Reading the interface between a minibinder and a bacterial heme-binding protein

Our target is a heme-binding protein from Pseudomonadota.

Target sequence: MAQLMRFFLIVAFFIAGTSMATETPNYTVLKADGDFELRQYEPMIIAKVTVSGSLDQASGRGFRVLADYIFGNNRVNGATNATISMTAPVTMVAQSERIEMASPVTLTERNGRWTMQFVMPSDYTMATLPRPNNPAIEIEQRAEQYYAVARFSGFTGEQKVAEQAEALLKWLADRELTPLSAPEIARYDPPWTLPFFRRNEVMVAYQP

The site combines a helical face, carrying both hydrophobic and charged side chains, with neighboring strands and loops. Against it sits a 74-residue minibinder that makes contact through two helices.

Starting binder: MSSPEERFRRQMAITMLKKVVEVLFDALERLAEEIEEEAGSEAAEELREAYDSIFDAAYSIVYLIVQLKKLQSQ

Here is the predicted structure of the unmutated complex.
């Protein structure tokens, strides 16, 4: 009995350790109105890929590409100058790094193509972030930005997203705020989060 | 910090989970094709629910792989 209880306590502690929160971008809530928010986001680094196809095809393909990058399909800076050491061989060794996954993962549409974005952990800078080996991946330093956000739960089919996007844009118009971007679909938290805690958002950049 | 045996078992788990997530990515590709073929029908809505569930599973496995790899570097 006692040894079985100690085993369960050890497993529970491991599970609790592995459930430590996924990093999210830092933002300040400027206004909240039910499921709508105006937010000011701090600067962040974005890894993104643009793919063609339907929303569903793009979601799977884009996520696969960015997951491969964070798993270690990247290069860490660390070359020596071969010209300076011409009298002795210098070997450049490619190093890779596993990158923490942050929330949210976002998807937006432009000109029949979809761009998926991962927010990079905040402890990286443009100098320290590993470079992607896949040339389809772009890295962007994003400045401070204002977003209007509509929160919702459940699945993210096109009709639901369109309904949320329309409601958000109307809410912005009622406040005489100008949208600057197409709506983005943001997914938060892994699915082992209970359904009523799962967080999906439609987000639109706006001019404050 | 961790024993060599623990690090080996974690690496085996990571390798297996990468294979599982690749199967899920392949399933997502096939489901996306079927949803497009059934566009506008009730069948497409059911396929999309399956798609979302499998996407969530892939998302969770990617998170788990990253957490296990973090433990390997400690």
């Amino acid at each position: 009995m006692a040894q079985l209880m100690r085993f369960f306590l050890i497993v529970a502690f491991f599970i609790a350790g592995t459930s430590m929160a996924t990093e999210t971008p830092n933002y300040t809530v400027l206004k909240a109105d039910g499921d709508f928010e105006l937010r000011q986001y701090e600067p962040m680094i974005i890894a993104k890929v643009t793919v063609s196809g339907s929303l569903d095809q793009a979601s799977g393909r884009g996520f696969r590409v960015l997951a491969d990058y964070i798993f270690g399909n990247n290069r860490v800076n660390g070359a020596t100058n071969a010209t300076i050491s011409m009298t002795a061989p210098v070997t450049m060794v490619a190093q890779s790094e596993r990158i923490e996954m942050a929330s949210p993962v976002t998807l937006t549409e432009r000109n029949g193509r979809w761009t998926m974005q991962f927010v990079m952990p905040s402890d990286y800078t443009m100098a320290t972030l590993p470079r992607p080996n896949n040339p389809a991946i772009e890295i962007e330093q994003r400045a401070e930005q204002y977003y209007a956000v509509a929160r919702f739960s459940g699945f993210t089919g096109e009709q639901k997203v369109a309904e949320q996007a329309e409601a958000l844009l109307k809410w912005l118009a009622d406040r005489e705020l100008t949208p600057l971007s197409a709506p983005e679909i943001a997914r938060y938290d892994p699915p082992w989060t209970l359904p009523f805690f799962r967080r999906n958002e439609v987000m639109v950049a706006y001019q404050p | 910090m961790s024993s060599p045996e623990e690090r080996f078992r974690r690496q085996m788990a990571i390798t297996m989970l990468k294979k599982v997530v690749e199967v899920l990515f392949d399933a997502l590709e096939r489901l996306a094709e079927e949803i497009e073929e059934e566009a506008g029908s009730e069948a497409a809505e059911e396929l999309r629910e399956a798609y979302d569930s499998i996407f969530d599973a892939a998302y969770s496995i990617v998170y788990l792989i990253v957490q296990l790899k973090k433990l390997q570097s400690q």

All structures here are models, and all effects on binding are predictions that no experiment has checked. Each variant carries one substitution in the binder and is compared with the working design, the best one so far.

We begin with p.Glu33Val, in the first helix, which ranks worse. Both glutamate and valine merely graze the target's Gln57. Elsewhere, the binder's Lys18 leaves target Phe71, and contacts appear near the target's N-terminus. The local contacts explain little, though valine's weak preference for helices may contribute.

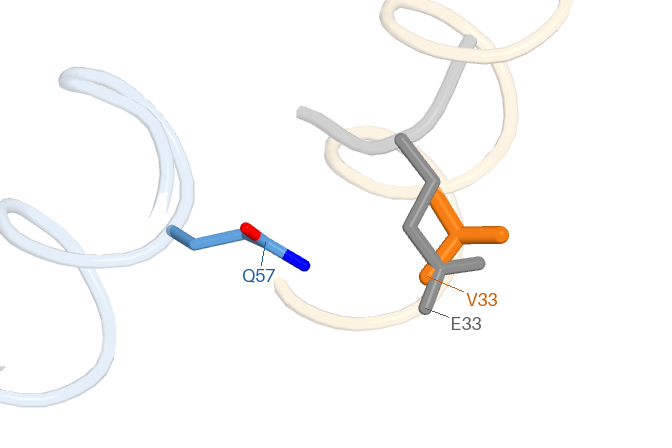
The site of p.Glu33Val beside target Gln57, with the old side chain in gray, the new one in orange and target residues in blue. In every panel, a dashed line is a polar contact in that particular model; the text goes by what most predictions agree on, which may be fewer bonds.

Also in the first helix, p.Phe25Thr ranks worse. Phenylalanine lies against the target's Phe63 and Arg64. Threonine still touches Arg64 and adds a hydrogen bond to it, but no longer reaches Phe63, and the salt bridge from binder Glu22 to Arg64 disappears. A new hydrogen bond apparently cannot make up for these losses.

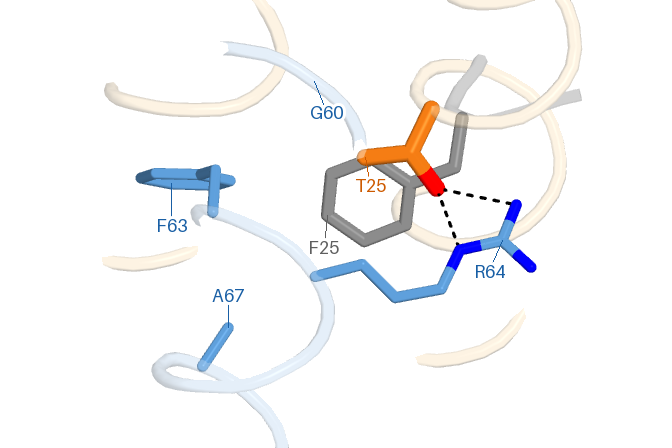
The p.Phe25Thr substitution with target Gly60, Phe63, Arg64 and Ala67.

In the second helix, p.Ile54Thr ranks better. Neither side chain has a lasting contact with the target. The binder's Arg48 now meets target Gly157, and its Tyr59 meets target Asp189, so the benefit may be indirect, perhaps through a shift in how the helix sits. Thr54 joins the working design.

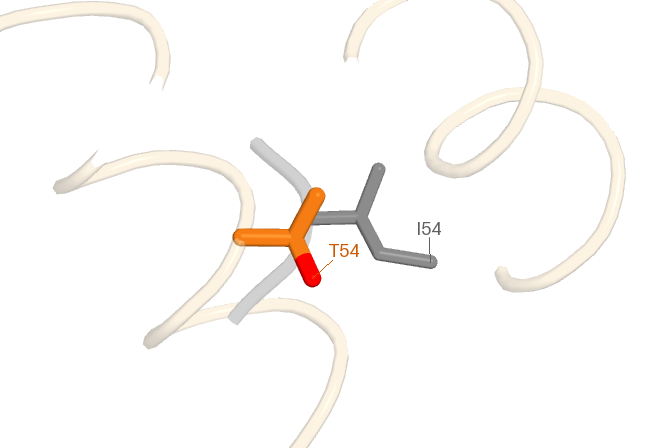
The p.Ile54Thr substitution, with no target residue near enough to draw.

With p.Tyr59Arg, the ranking is about the same. Tyrosine rests against the target's Phe63, Met86, Val90 and Asp189. Arginine keeps the first two contacts and hydrogen-bonds to the backbone of target Arg187 and Asp189. Its long hydrocarbon stem plausibly stands in for part of the ring. We keep tyrosine.

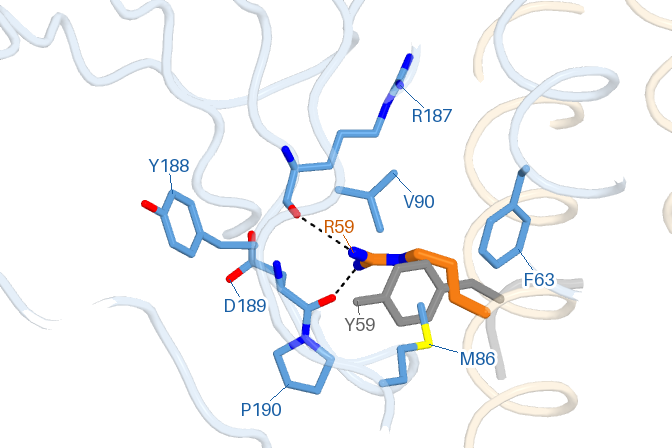
The p.Tyr59Arg substitution among target residues including Phe63, Met86, Arg187 and Asp189.

Shortening an acid in the first helix, p.Glu29Asp, also leaves the ranking essentially level. Both side chains form a salt bridge with the target's Arg61, whose flexibility may accommodate either length. Glu29 stays.

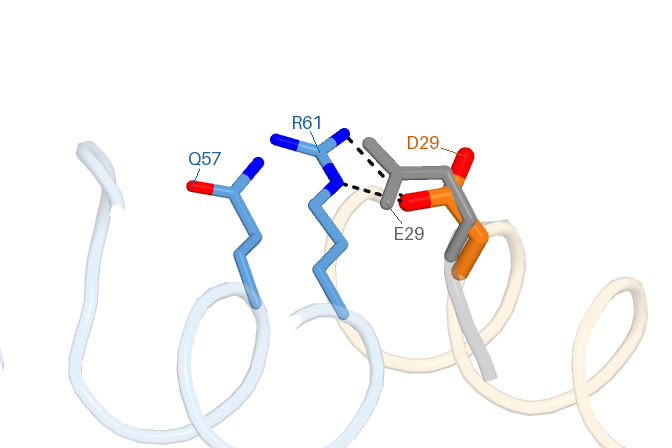
The p.Glu29Asp substitution with target Gln57 and Arg61.

The variant p.Leu68Phe ranks much like the working design and is set aside. Leucine, in the second helix, touches the target's Ile15, while phenylalanine finds no consistent partner. That contact seems to contribute little.

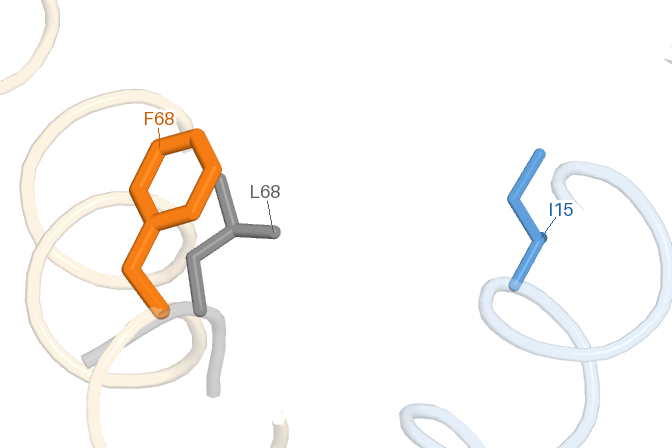
The p.Leu68Phe substitution near target Ile15.

Two residues away, p.Val66Tyr ranks far worse. Valine nestles against the target's Ile70, Phe71, Thr83 and Ser85. Tyrosine instead lies against Ile99 and Glu100, and the binder's Arg48, Asp52 and Tyr59 each lose a contact. The ring is probably too large for the space valine fills, disturbing the fit along the helix.

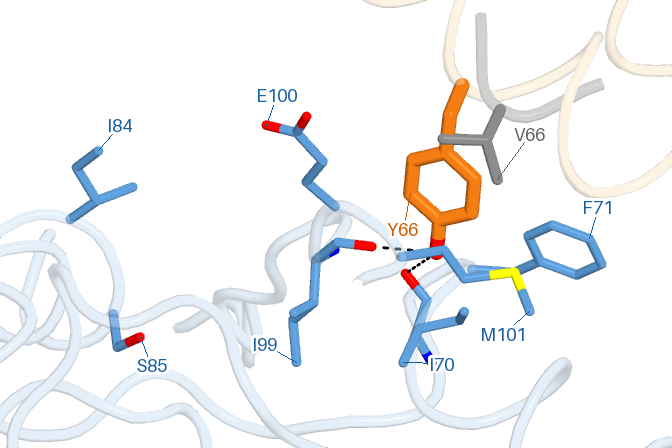
The p.Val66Tyr substitution with target residues including Ile70, Phe71, Ile99 and Glu100.

For p.Phe55Ile, in the second helix, the outcome is a worse ranking. Phenylalanine spans the target's Ser59, Phe63 and Arg187, whereas isoleucine reaches only Ser59. Being hydrophobic is apparently not enough here: a broad, flat ring can meet both an aromatic neighbor and an arginine.

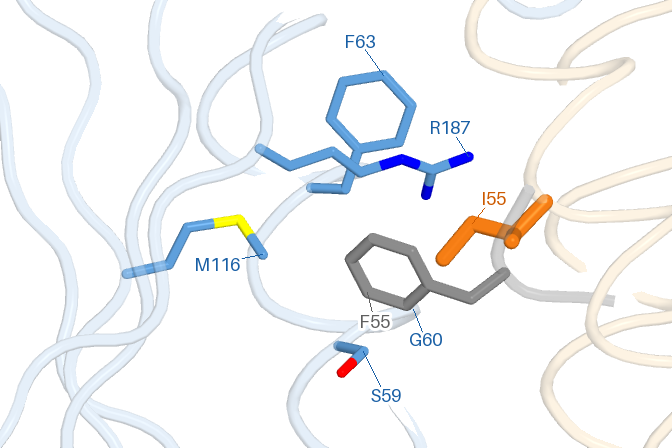
The p.Phe55Ile substitution with target Ser59, Gly60, Phe63, Met116 and Arg187.

Back at position 66, p.Val66Phe ranks far worse. The ring touches the target's Ser85 and Met86 but gives up Ile70 and Phe71, and binder Val62 parts from target Ala67. Since phenylalanine lacks tyrosine's hydroxyl, their shared bulk is the likelier problem.

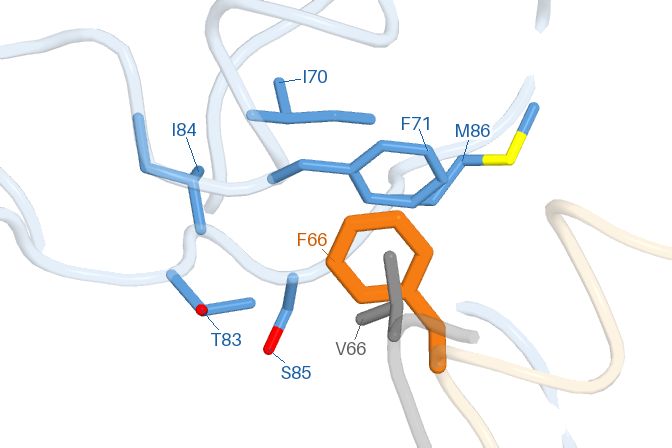
The p.Val66Phe substitution with target residues including Ile70, Phe71, Ser85 and Met86.

Reversing a charge with p.Lys70Asp makes no real difference to the ranking. Lysine, late in the second helix, hydrogen-bonds to the target's Ser85. Aspartate loses that bond and sits near the like-charged Glu100, a repulsion that water may soften at the edge of the site. The binder's Asp52 also loses its salt bridge to target Arg187, so that loss alone need not lower a ranking. Lys70 remains.

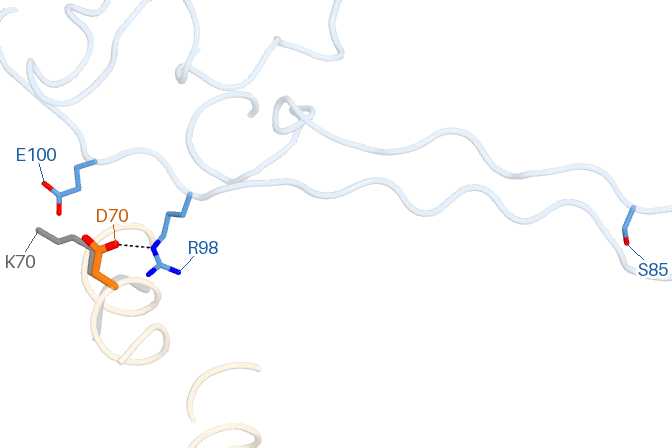
The p.Lys70Asp substitution with target Ser85, Arg98 and Glu100.

Returning to the first helix, p.Phe25Leu ranks worse. Leucine keeps contact with the target's Arg64 but, like threonine, misses Phe63. One replacement is polar and the other hydrophobic, which points to the ring's reach to Phe63 as the feature that matters.

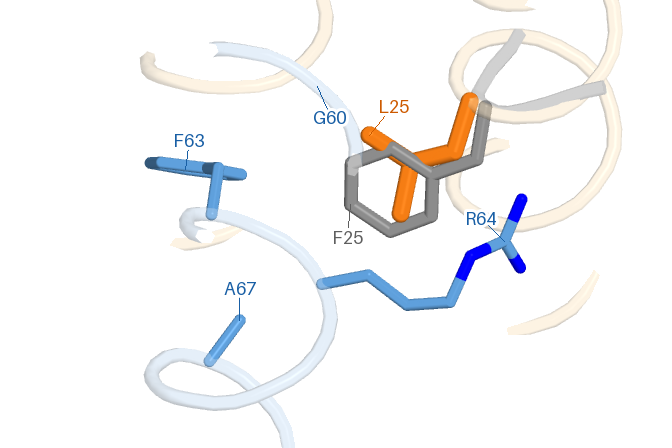
The p.Phe25Leu substitution with target Gly60, Phe63, Arg64 and Ala67.

One helical turn earlier, p.Glu22Arg comes out worse in the ranking. Glutamate forms a salt bridge with the target's Arg64, and arginine puts a positive charge beside it instead. Turning attraction into repulsion is the likely cost.

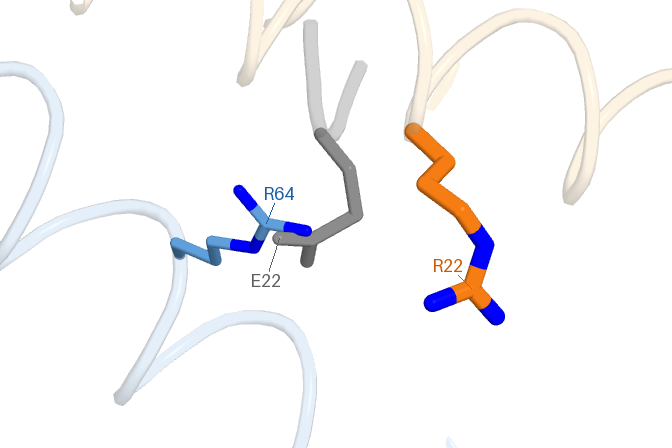
The p.Glu22Arg substitution next to target Arg64.

In the second helix, p.Ala58His ranks far worse. Alanine only brushes the target's Phe63. With histidine, the binder has no reliably predicted placement, so we cannot read its contacts. Crowding is a reasonable guess, since slight contact need not mean spare room.

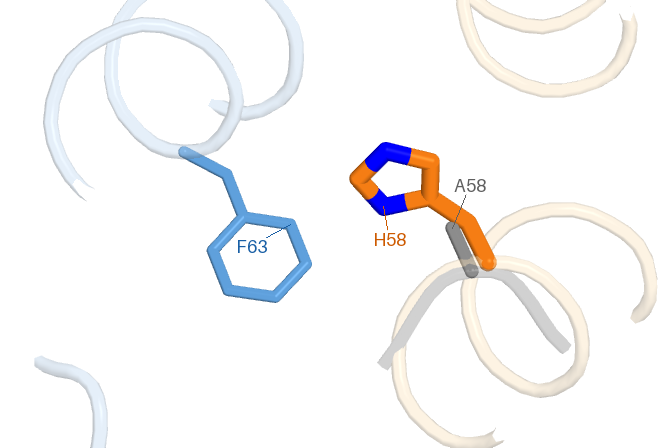
The p.Ala58His variant overlaid on the working design's pose, with target Phe63.

Removing a hydroxyl with p.Tyr59Phe leaves the ranking roughly unchanged. Phenylalanine retains the target's Phe63 and Asp189, and trades Met86 and Val90 for Met101, Val105, Tyr188 and Pro190. The hydroxyl seems dispensable, and all three side chains tried here reach Phe63. Tyr59 stays in place.

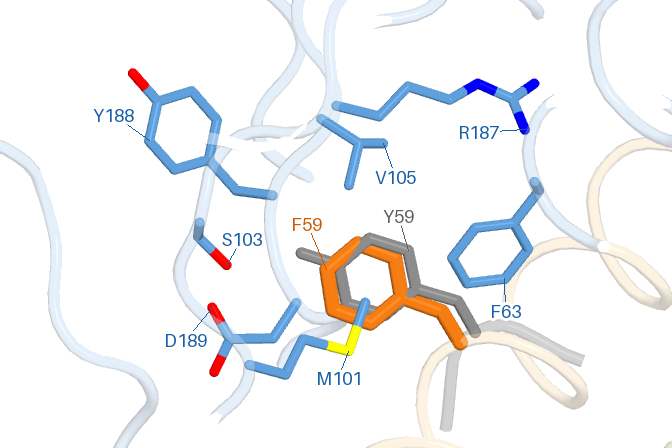
The p.Tyr59Phe substitution among target residues including Phe63, Met101, Val105 and Asp189.

In the first helix, p.Glu36Leu ranks better. Glutamate skims the target's Ser54 and Gln57, and leucine skims only Gln57. The binder's Ser60 gains contact with target Pro191, but that also happens in variants that rank worse, so the contacts leave the gain unexplained. Leu36 is carried forward alongside Thr54.

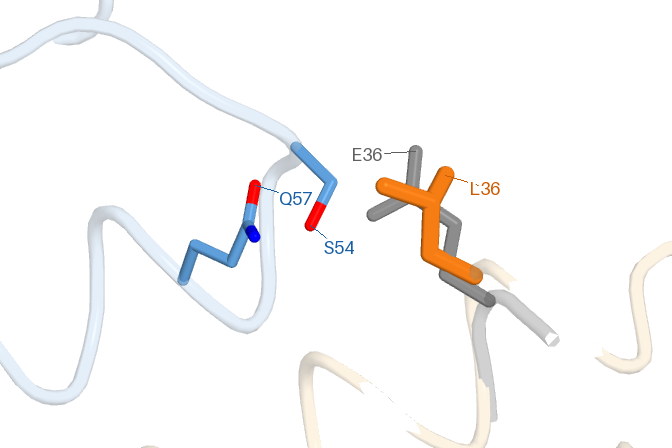
The p.Glu36Leu substitution with target Ser54 and Gln57.

The variant p.Ser53Asn ranks about level with this new working design. Serine, in the second helix, has no regular target partner, while asparagine hydrogen-bonds to the target's Arg198. Such a bond may do little more than replace bonds to water. We keep serine.

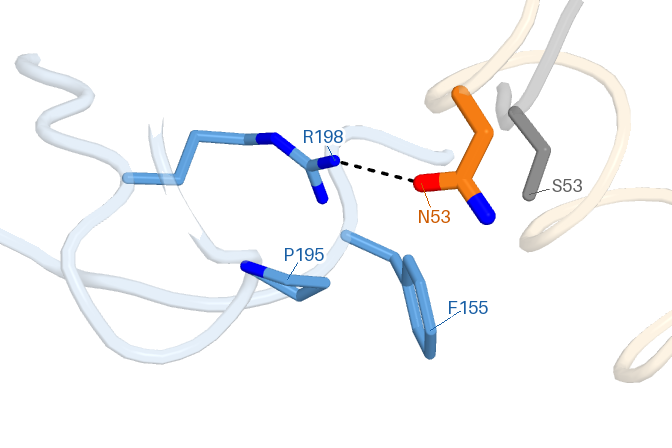
The p.Ser53Asn substitution with target Phe155, Pro195 and Arg198.

The best design overall carries p.Glu36Leu and p.Ile54Thr. It ranks far better than the start, and its interface is predicted with confidence.

Final binder: MSSPEERFRRQMAITMLKKVVEVLFDALERLAEEILEEAGSEAAEELREAYDSTFDAAYSIVYLIVQLKKLQSQ

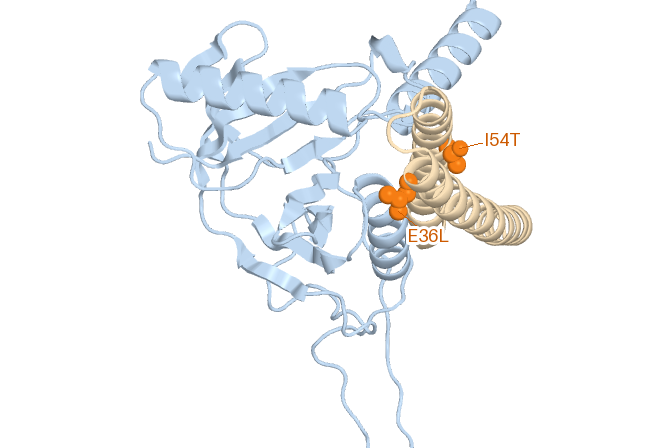
The final complex, with the target in pale blue, the binder in pale orange and the side chains changed from the start as orange spheres.

So what does this target want? The predictions favor a hydrophobic center around its Phe63, met by aromatic rings at binder positions 25 and 55 and by a large side chain at 59, where tyrosine, phenylalanine and arginine fare alike. Binder Val62, Ile65 and Val66 extend this surface over target Phe71, with a compact residue preferred at 66 and alanine at 58.

Around that center, the models favor acids facing the target's arginines: binder Glu22 and Asp26 at Arg64, either acid at position 29 for Arg61, and Asp52 and Asp56 at Arg187 and Arg198. Binder Arg48 answers target Asp56. Of these pairings, only the one at position 22 is tested by removing the attraction directly. Positions 53, 68 and 70 tolerate the changes tried, while Leu36 and Thr54 are favored despite little or no direct contact.

For predicted binding, the things to avoid are replacing the rings at 25 or 55 with smaller side chains, adding rings at 58 or 66, placing a positive charge at 22 or valine at 33, and assuming that an extra hydrogen bond will improve the design.